# Designing a Minibinder Against Ubiquitinyl Hydrolase 1

The target is ubiquitinyl hydrolase 1 from Rhabditomorpha, and the binder is a minibinder of 85 residues.

Target sequence: MYHERQSRQMCLVHALNALFQKPHFTSESLDEICYSLNESRWFNPHRSMLGLGNYDANVLMSALAMYDYQVSKQNLVRLMERICFENIDALIVNIPSKNYIPFWKGRHWYTVLRQDNNRYFNLDSKLDEPEEITDIVGYCRSLLSKTADSNQIFLVGKGDSSRFVSAE

Starting design: MTVRIRQVGSSQVRTVDLREGSSRTVRFRDLDGEEVTVTIQYGPRDVVFVWFEEEDVTTIFVVNRRKYPRFSVNFDFQRYEIEFR

Predicted structure:
């Protein structure tokens, strides 16, 4: 199982490479995607972009869509019991990062990957090695219950994204 | 690009034309008669954002229109079929 350890603040690149299970993305390739989004000016500044209010999420989701993934951000607090974990390939998680600079707050991105045996592994670049998550529902519920920081979970998979969260 | 959106189980269908870099919003009525808005944002490299919104609830789907020329989503207990032409 491919896992990158973070040596610097490149967590978005590491999260994408964890999903792809190879060193596919670089800071340069993400910069190209970012430039393409800015050049087109397709984001309406008067609407919440992806519901996240930050540019990194737009780059992430656009990169994944370019490589045949469907990505959805839904209100998982309300929908936890309806998540069809067997139909998604990964969760991409966004949480507050500890500051390296006293006055600046950042975001940290990481991937939780589903393996063939329906086991989930935290591939966070800050970990020394992959960490299995034995209770994926409890993990997600715990992550989203922290009210002091706005944690976000993105559902990622191939195939129809209507399969990620059931209607019932 | 032409986008067709059908609310499954009703007669409601919306069709819009988009050029790259633009967006369009269409409206549906859910089972309770409440308004559901759907915004389609046509980005570069065939990336399309489909943004469902009802009052304070939002759900966003992002797809490549060439790879997923047809797909379904579930929003607020209703299924929607989306086609890019």
């Amino acid at each position: 199982m491919y896992h990158e350890r973070q040596s610097r603040q490149m967590c978005l690149v590491h999260a994408l490479n964890a999903l792809f299970q190879k060193p596919h993305f670089t800071s340069e390739s993400l910069d190209e995607i970012c430039y393409s989004l800015n050049e087109s000016r397709w984001f309406n500044p008067h609407r919440s972009m992806l519901g996240l209010g930050n540019y990194d999420a737009n780059v992430l989701m656009s990169a994944l869509a370019m490589y045949d993934y469907q990505v959805s951000k839904q209100n998982l607090v309300r929908l936890m019991e309806r998540i069809c974990f067997e139909n998604i390939d990964a969760l991409i998680v966004n949480i507050p990062s500890k500051n390296y600079i006293p006055f600046w707050k950042g975001r940290h991105w990481y991937t939780v990957l589903r393996q063939d045996n329906n086991r989930y592994f935290n591939l966070d670049s800050k970990l020394d090695e992959p960490e299995e998550i034995t209770d994926i529902v409890g993990y997600c519920r715990s992550l989203l219950s922290k009210t002091a920081d706005s944690n976000q979970i993105f559902l990622v998979g191939k195939g129809d994204s209507s399969r990620f969260v059931s209607a019932e | 690009m032409t986008v067709r959106i059908r609310q499954v189980g009703s007669s409601q269908v919306r069709t819009v034309d988009l050029r790259e870099g633009s967006s369009r919003t269409v409206r549906f009525r859910d089972l309770d008669g409440e308004e559901v808005t759907v915004t389609i944002q046509y980005g570069p490299r065939d990336v399309v954002f489909v943004w469902f919104e009802e009052e304070d609830v939002t759900t966003i789907f992002v797809v490549n229109r060439r790879k997923y020329p047809r797909f379904s989503v579930n929003f607020d207990f209703q299924r929607y079929e989306i086609e890019f032409r």

The structures and binding effects discussed here are all computed predictions; none has been measured.

## Methionine in place of Val63

Val63 lies on strand 6 of the binder. The starting design is the first working design, and its placement on the target is not predicted with confidence, so no contacts can be assigned to Val63. The substitution exchanges one hydrophobic side chain for a longer, more flexible one.

The change is predicted to be tolerated, with affinity about level, and the working design stays as it is. In the candidate, Met63 rests against the target's Gln70. Both side chains are uncharged and hydrophobic, which may be why so little changes.

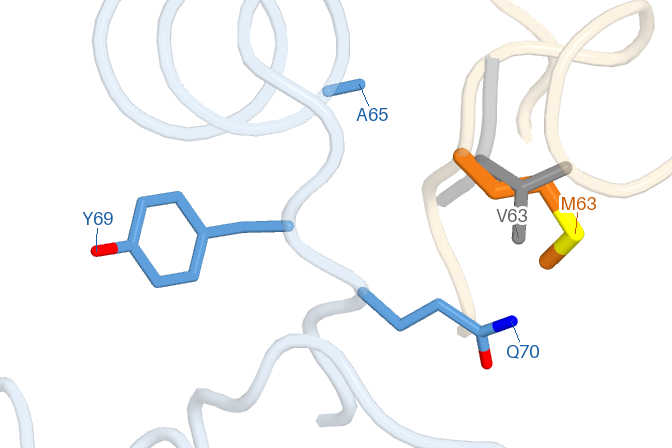
Close-up of methionine in place of Val63, with the old side chain in gray, the new one in orange and the target's Ala65, Tyr69 and Gln70 in blue. In every panel, a dashed line is a polar contact in that particular model; the text counts only contacts that most of the models share.

## Tryptophan in place of Tyr42

Tyr42 is on strand 4 of the binder. Its contacts are equally uncertain, because the working design is still the starting one. Tryptophan keeps an aromatic ring but makes it larger and removes the tyrosine hydroxyl.

Predicted affinity is essentially unchanged, and the substitution is not carried forward. The candidate's placement is uncertain too, so there are no contacts to explain the result. It shows only that one large aromatic can stand in for another here without a clear predicted effect.

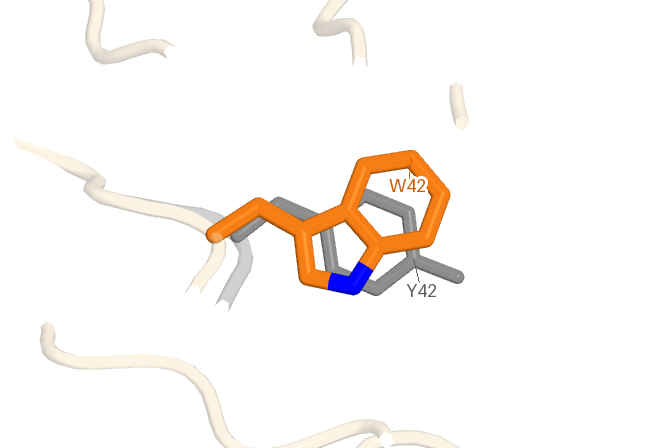
Close-up of tryptophan in place of Tyr42, where no target residue is close enough to be drawn.

## Glycine in place of Val47, with tyrosine in place of Phe71

This candidate carries two substitutions. Val47 is on strand 5 and Phe71 on strand 7, and neither has contacts that can be read reliably. The first removes a whole hydrophobic side chain from a strand; the second adds a hydroxyl to an aromatic ring.

Together they are predicted to be damaging, and the working design is kept. Glycine is flexible and offers no side chain, so it may well suit a strand poorly, but the pair was tested as a unit and the loss cannot be assigned to either member.

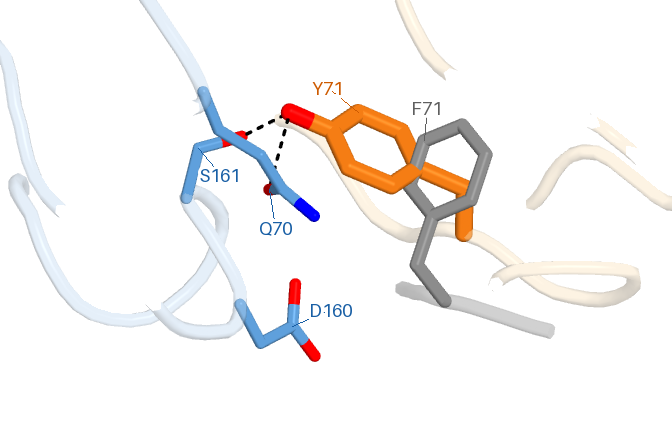
Close-up of tyrosine in place of Phe71, with the target's Gln70, Asp160 and Ser161 drawn.

## Valine in place of Phe49

Phe49 is also on strand 5, again without dependable contacts in the working design. Valine remains hydrophobic but is much smaller and has no ring.

The substitution is expected to hurt, and it is set aside. The candidate has no reliable placement either, so the contacts offer no account of the loss. A tentative reading is that the position benefits from the larger hydrophobic surface of phenylalanine.

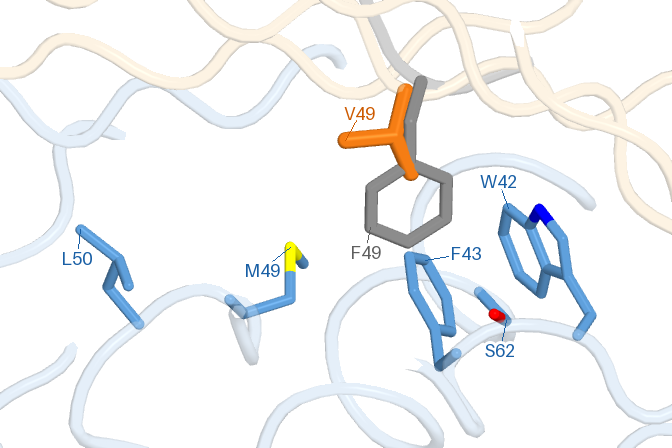
Close-up of valine in place of Phe49, with the target's Trp42, Phe43, Met49, Leu50 and Ser62 drawn.

## Alanine in place of Gly21, with aspartate in place of Val63

Gly21 is on strand 3, and Val63 is the strand 6 position already tested with methionine. Neither has clear contacts in the working design. Alanine adds a single methyl group, while aspartate puts a negative charge where a hydrophobic side chain was.

Predicted affinity is lower, and the working design does not change. Introducing a charge at position 63 is the more drastic chemical change and may be the main problem, but the two substitutions were not separated.

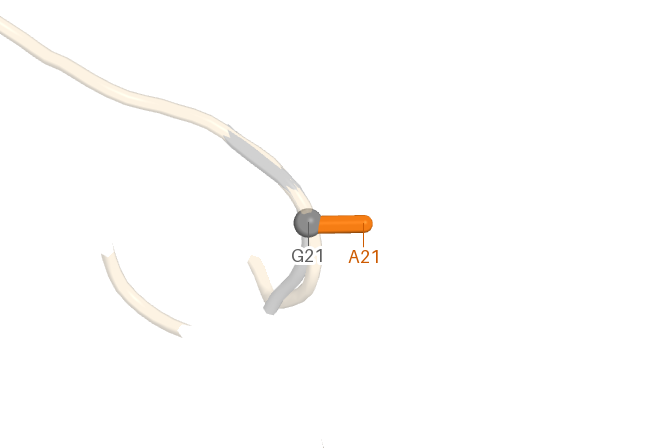
Close-up of alanine in place of Gly21, with the old binder laid onto the new pose and no target residue close enough to be drawn.

## Histidine in place of Tyr68

Tyr68 sits in a loop of the binder, and its role is still unclear at this stage. Histidine keeps a ring that can form hydrogen bonds, but it is smaller and more polar than tyrosine.

This candidate comes out about equal to the working design, which is retained. With no reliable placement before or after, the contacts do not say why. The result is best read as tolerance within an uncertain model.

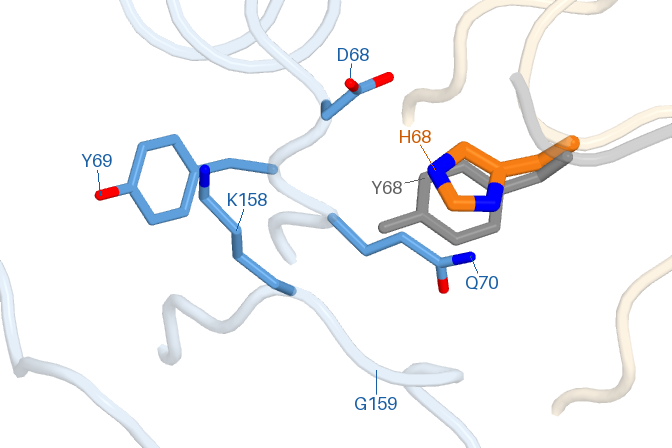
Close-up of histidine in place of Tyr68, with the target's Asp68, Tyr69, Gln70, Lys158 and Gly159 drawn.

## Serine in place of Gln41

Gln41 is on strand 4, with no contacts that can be trusted in the working design. Serine is also polar and uncharged, but considerably shorter.

The substitution is predicted to be tolerated, with no meaningful shift in affinity, and Gln41 remains. Ser41 lies against the target's Trp42 in the candidate. Retained polarity may explain the small effect.

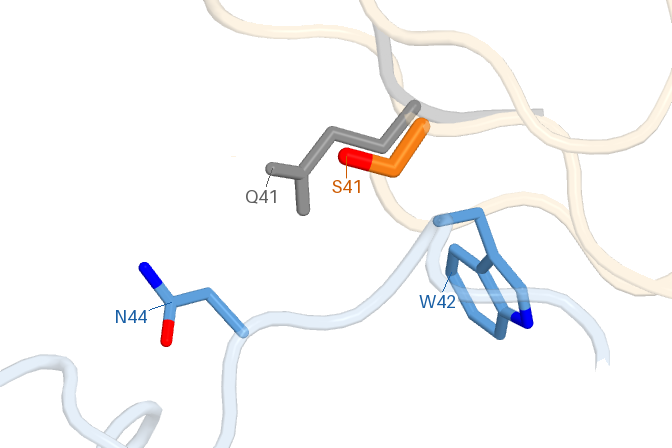
Close-up of serine in place of Gln41, with the target's Trp42 and Asn44 drawn.

## Serine in place of Thr59

Thr59 is on strand 6, and its contacts are likewise unresolved. Serine keeps the hydroxyl and loses a methyl group, a small change on paper.

It is predicted to be strongly advantageous, and this candidate becomes the working design. Ser59 now sits against the target's Gln74, and the binder's contacts can be read from here on. The smaller side chain may fit better beside Gln74, but without a reliable earlier placement, that single contact does not fully explain so large a gain.

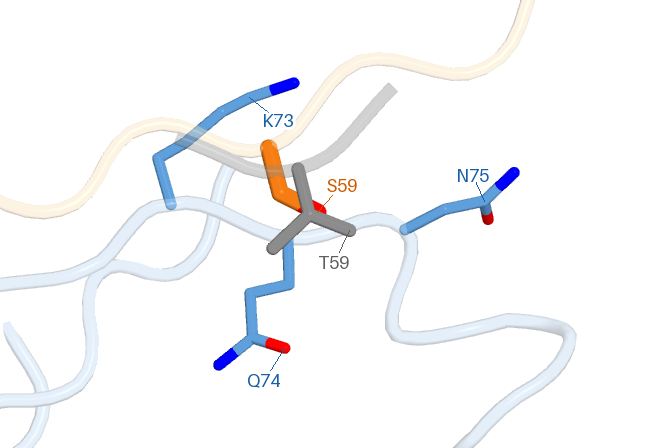
Close-up of serine in place of Thr59, with the target's Lys73, Gln74 and Asn75 drawn.

## Tyrosine in place of Phe61

Phe61, on strand 6, contacts the target's Ser72, Gln74 and Ser161 in the new working design. Tyrosine preserves the ring and adds a hydroxyl.

Predicted affinity is much lower, and Phe61 is kept. Tyr61 still touches Ser72 and Ser161 and gains a hydrogen bond to Gln74. Elsewhere, Val62 picks up Ala65, but Phe49 loses Met61 and Asn74 loses Ser162. The added polar group probably disturbs the surrounding fit by more than its hydrogen bond returns.

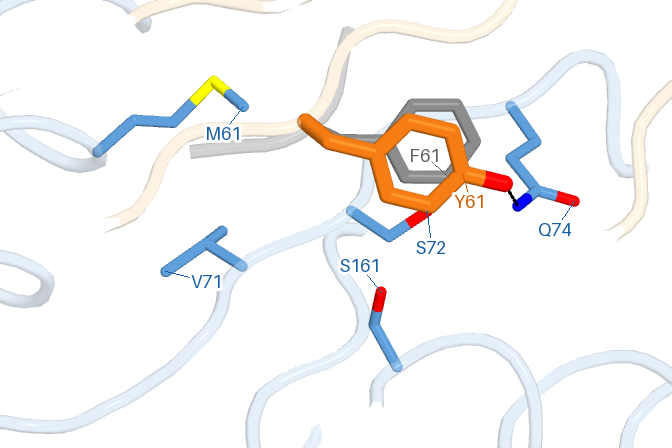
Close-up of tyrosine in place of Phe61, with the target's Met61, Val71, Ser72, Gln74 and Ser161 drawn.

## Leucine in place of Phe71

Phe71, on strand 7, makes only marginal contact with the target's Gln70 and Asp160. Leucine is hydrophobic too, but it is smaller and not aromatic.

The substitution is predicted to be severely damaging, and the working design stands. Leu71 has equally slight contact with Gln70 and Ser161. The larger differences lie nearby: Phe61 no longer touches Ser161, and Tyr68 loses both its contact with Gly159 and its side-chain hydrogen bond to that residue's backbone. Phe71 may matter mainly by supporting its neighbours.

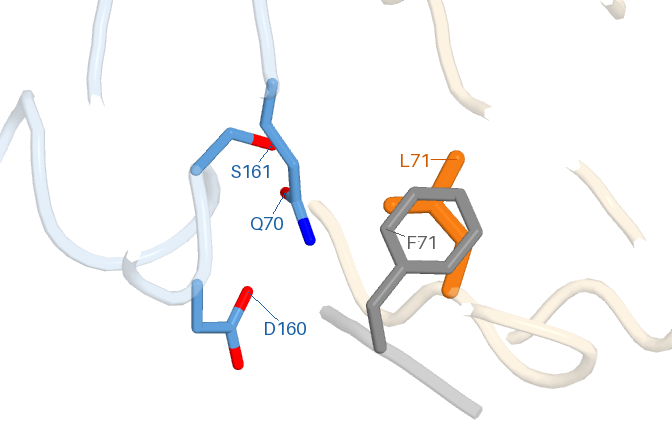
Close-up of leucine in place of Phe71, with the target's Gln70, Asp160 and Ser161 drawn.

## Leucine in place of Phe71, with tyrosine in place of Phe77

The same leucine is now combined with a change at Phe77, a loop residue that contacts the target's Leu79 and Arg82. Tyrosine makes that ring more polar.

The pair is expected to hurt badly, and neither substitution is adopted. Tyr77 keeps Arg82 but loses Leu79. The losses at Phe61 and Tyr68 recur, although Tyr68 now forms a side-chain hydrogen bond to the backbone of Lys158. Since leucine at position 71 is strongly unfavorable alone, this candidate says little about Tyr77 itself.

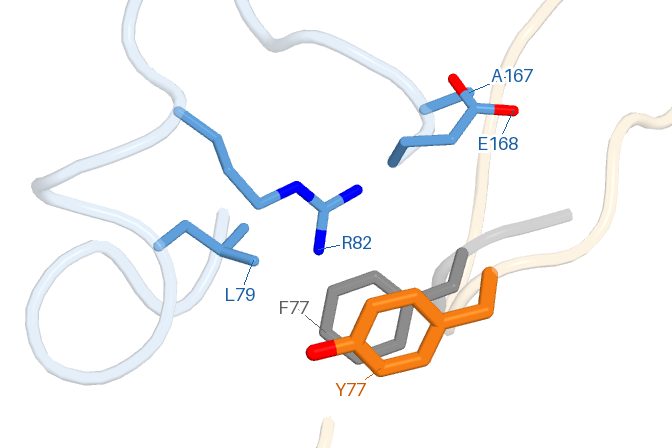
Close-up of tyrosine in place of Phe77, with the target's Leu79, Arg82, Ala167 and Glu168 drawn.

## Aspartate in place of Val57

Val57 is on strand 6 and has no lasting contact with the target. Aspartate replaces its hydrophobic side chain with a negatively charged one.

Predicted affinity is much higher, and the candidate becomes the working design. Asp57 forms a salt bridge with the target's Arg78, and the backbone of Asn74 gains a hydrogen bond to Gln74. The pairing of opposite charges, at a position that previously contributed no steady contact, is the likely reason.

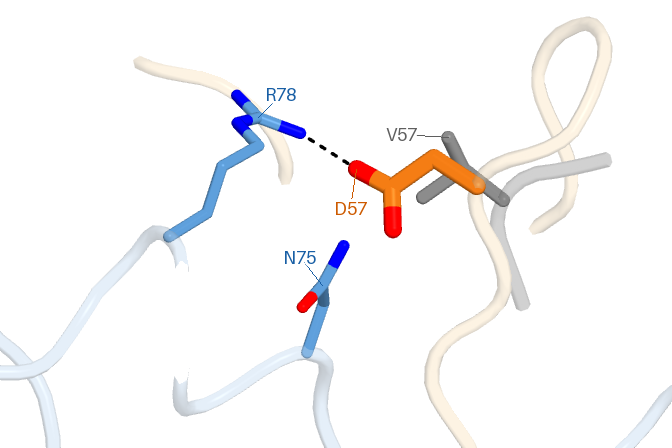
Close-up of aspartate in place of Val57, with the target's Asn75 and Arg78 drawn.

## Lysine in place of Val63

Val63 now has a defined contact, with the target's Gln70. Lysine is longer and carries a positive charge.

The substitution is predicted to be severely damaging, so Val63 remains. Lys63 keeps its contact with Gln70 and adds hydrogen bonds to Gln70 and Ser161. Meanwhile, Phe61 loses Ser161, and Tyr68 loses its contact with Gly159 and its hydrogen bond to that backbone. The long, charged side chain appears to cost the neighbouring residues more than it contributes.

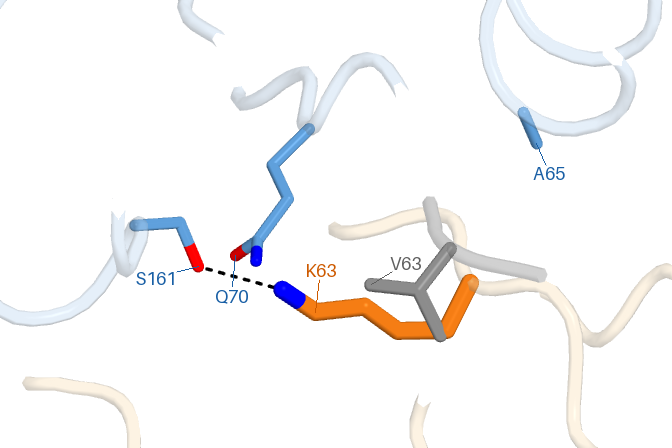
Close-up of lysine in place of Val63, with the target's Ala65, Gln70 and Ser161 drawn.

## Tyrosine in place of Arg45, with serine in place of Lys67

Both residues are in loops. Arg45 lies against the target's Met66, and Lys67 against Asp68. The candidate removes two positive charges, bringing in an aromatic ring at one site and a small hydroxyl at the other.

Together the substitutions are predicted to be advantageous, and both enter the working design. Tyr45 keeps Met66 and adds contact and a hydrogen bond with Ser36. Ser67 keeps Asp68 and gains a hydrogen bond to it, while Val47 loses Met66. The added polar contacts plausibly help, but the credit belongs to the pair.

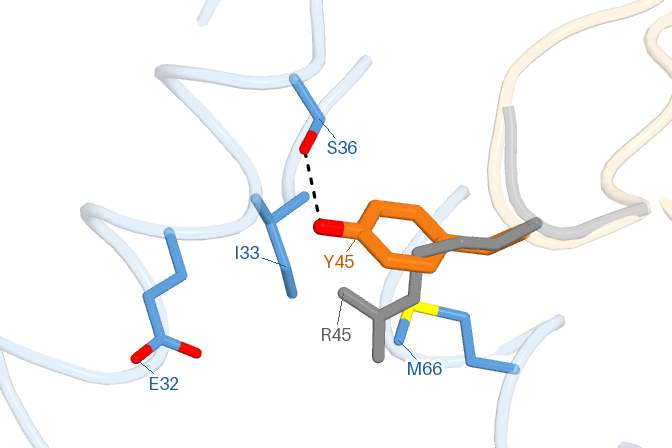
Close-up of tyrosine in place of Arg45, with the target's Glu32, Ile33, Ser36 and Met66 drawn.

## Tryptophan in place of Tyr45

Tyr45 contacts Ser36 and Met66 and has a hydrogen bond to Ser36. Tryptophan offers a larger aromatic surface without the hydroxyl.

Predicted affinity barely moves, and Tyr45 is retained. Trp45 loses the hydrogen bond, keeps contact with Ser36 and Met66, and adds Ile33. The extra hydrophobic contact may offset the missing polar one.

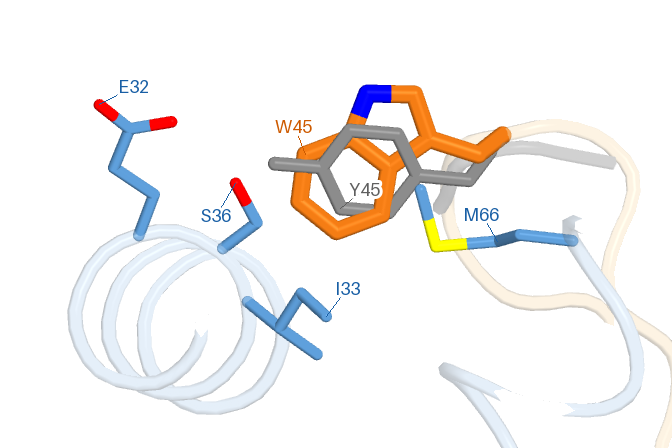
Close-up of tryptophan in place of Tyr45, with the target's Glu32, Ile33, Ser36 and Met66 drawn.

## Tryptophan in place of Ile60

Ile60, on strand 6, is joined to the target's Lys73 by a hydrogen bond between the two backbones. Tryptophan replaces a mid-sized hydrophobic side chain with a much bulkier one.

The substitution is predicted to be damaging, and Ile60 stays. Trp60 preserves the backbone bond and gains contact with Met49, Leu50, Met61, Lys73 and Phe154. The only recorded loss is the hydrogen bond from Asn74's backbone to Gln74. The contacts do not readily explain the decline; accommodating the bulk may carry a cost they do not show.

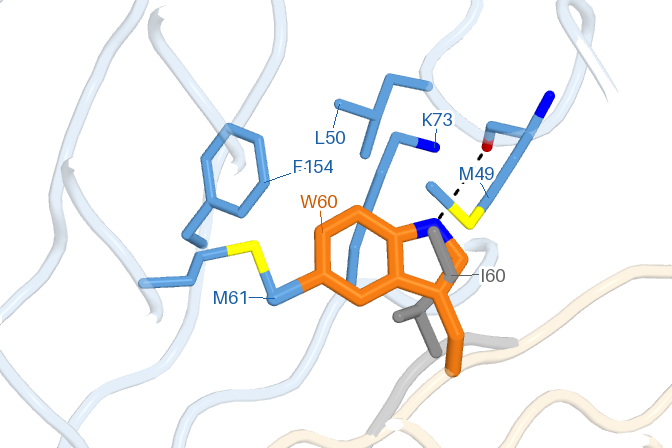
Close-up of tryptophan in place of Ile60, with the target's Met49, Leu50, Met61, Lys73 and Phe154 drawn.

## The final design

The best design overall is the one carrying Tyr45, Asp57, Ser59 and Ser67. Its predicted affinity is far higher than that of the starting design, and its interface is predicted with confidence.

Final design: MTVRIRQVGSSQVRTVDLREGSSRTVRFRDLDGEEVTVTIQYGPYDVVFVWFEEEDDTSIFVVNRRSYPRFSVNFDFQRYEIEFR

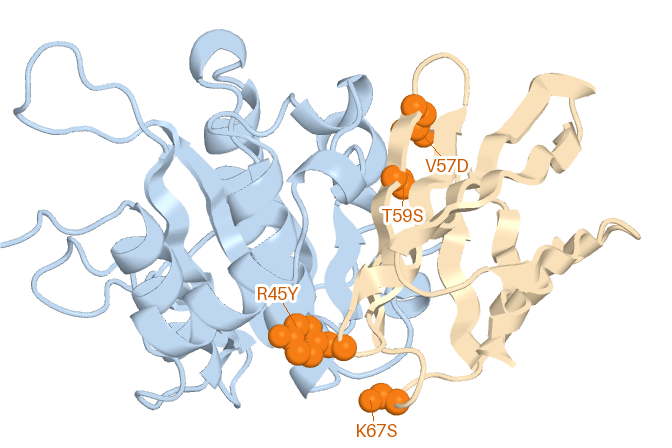
The whole final complex, with the target in pale blue, the binder in pale orange and the side chains that differ from the start as orange spheres.

## What this target wants from a binder

The predictions favor an interface centred on strand 6. Position 57 suits a negative charge facing the target's Arg78, and position 59 a small hydroxyl side chain beside Gln74. Position 60 favors isoleucine over bulky tryptophan, while position 61 favors phenylalanine over tyrosine. At position 63, an uncharged hydrophobic side chain is the safer choice: methionine is tolerated in the early model, lysine is strongly unfavorable, and aspartate fares poorly alongside a second change.

Around that strand, phenylalanine is preferred to valine at position 49 and to leucine at position 71, even though Phe71 itself touches the target only slightly. Position 45 accepts either tyrosine or tryptophan near Ser36 and Met66. Ser67 suits Asp68 in the final model, but its separate contribution is unknown. Tyr68 and Asn74 add hydrogen bonds to the target's Gly159 and Ser162 regions, and several damaging substitutions disturb one or the other.

The main thing to avoid is judging a substitution by its new contacts alone. Tyr61, Lys63 and Trp60 all gain contacts, yet all are predicted to weaken binding. The predictions favor adding charge where it meets an opposite charge, and keeping the hydrophobic residues that hold the neighbouring contacts in place.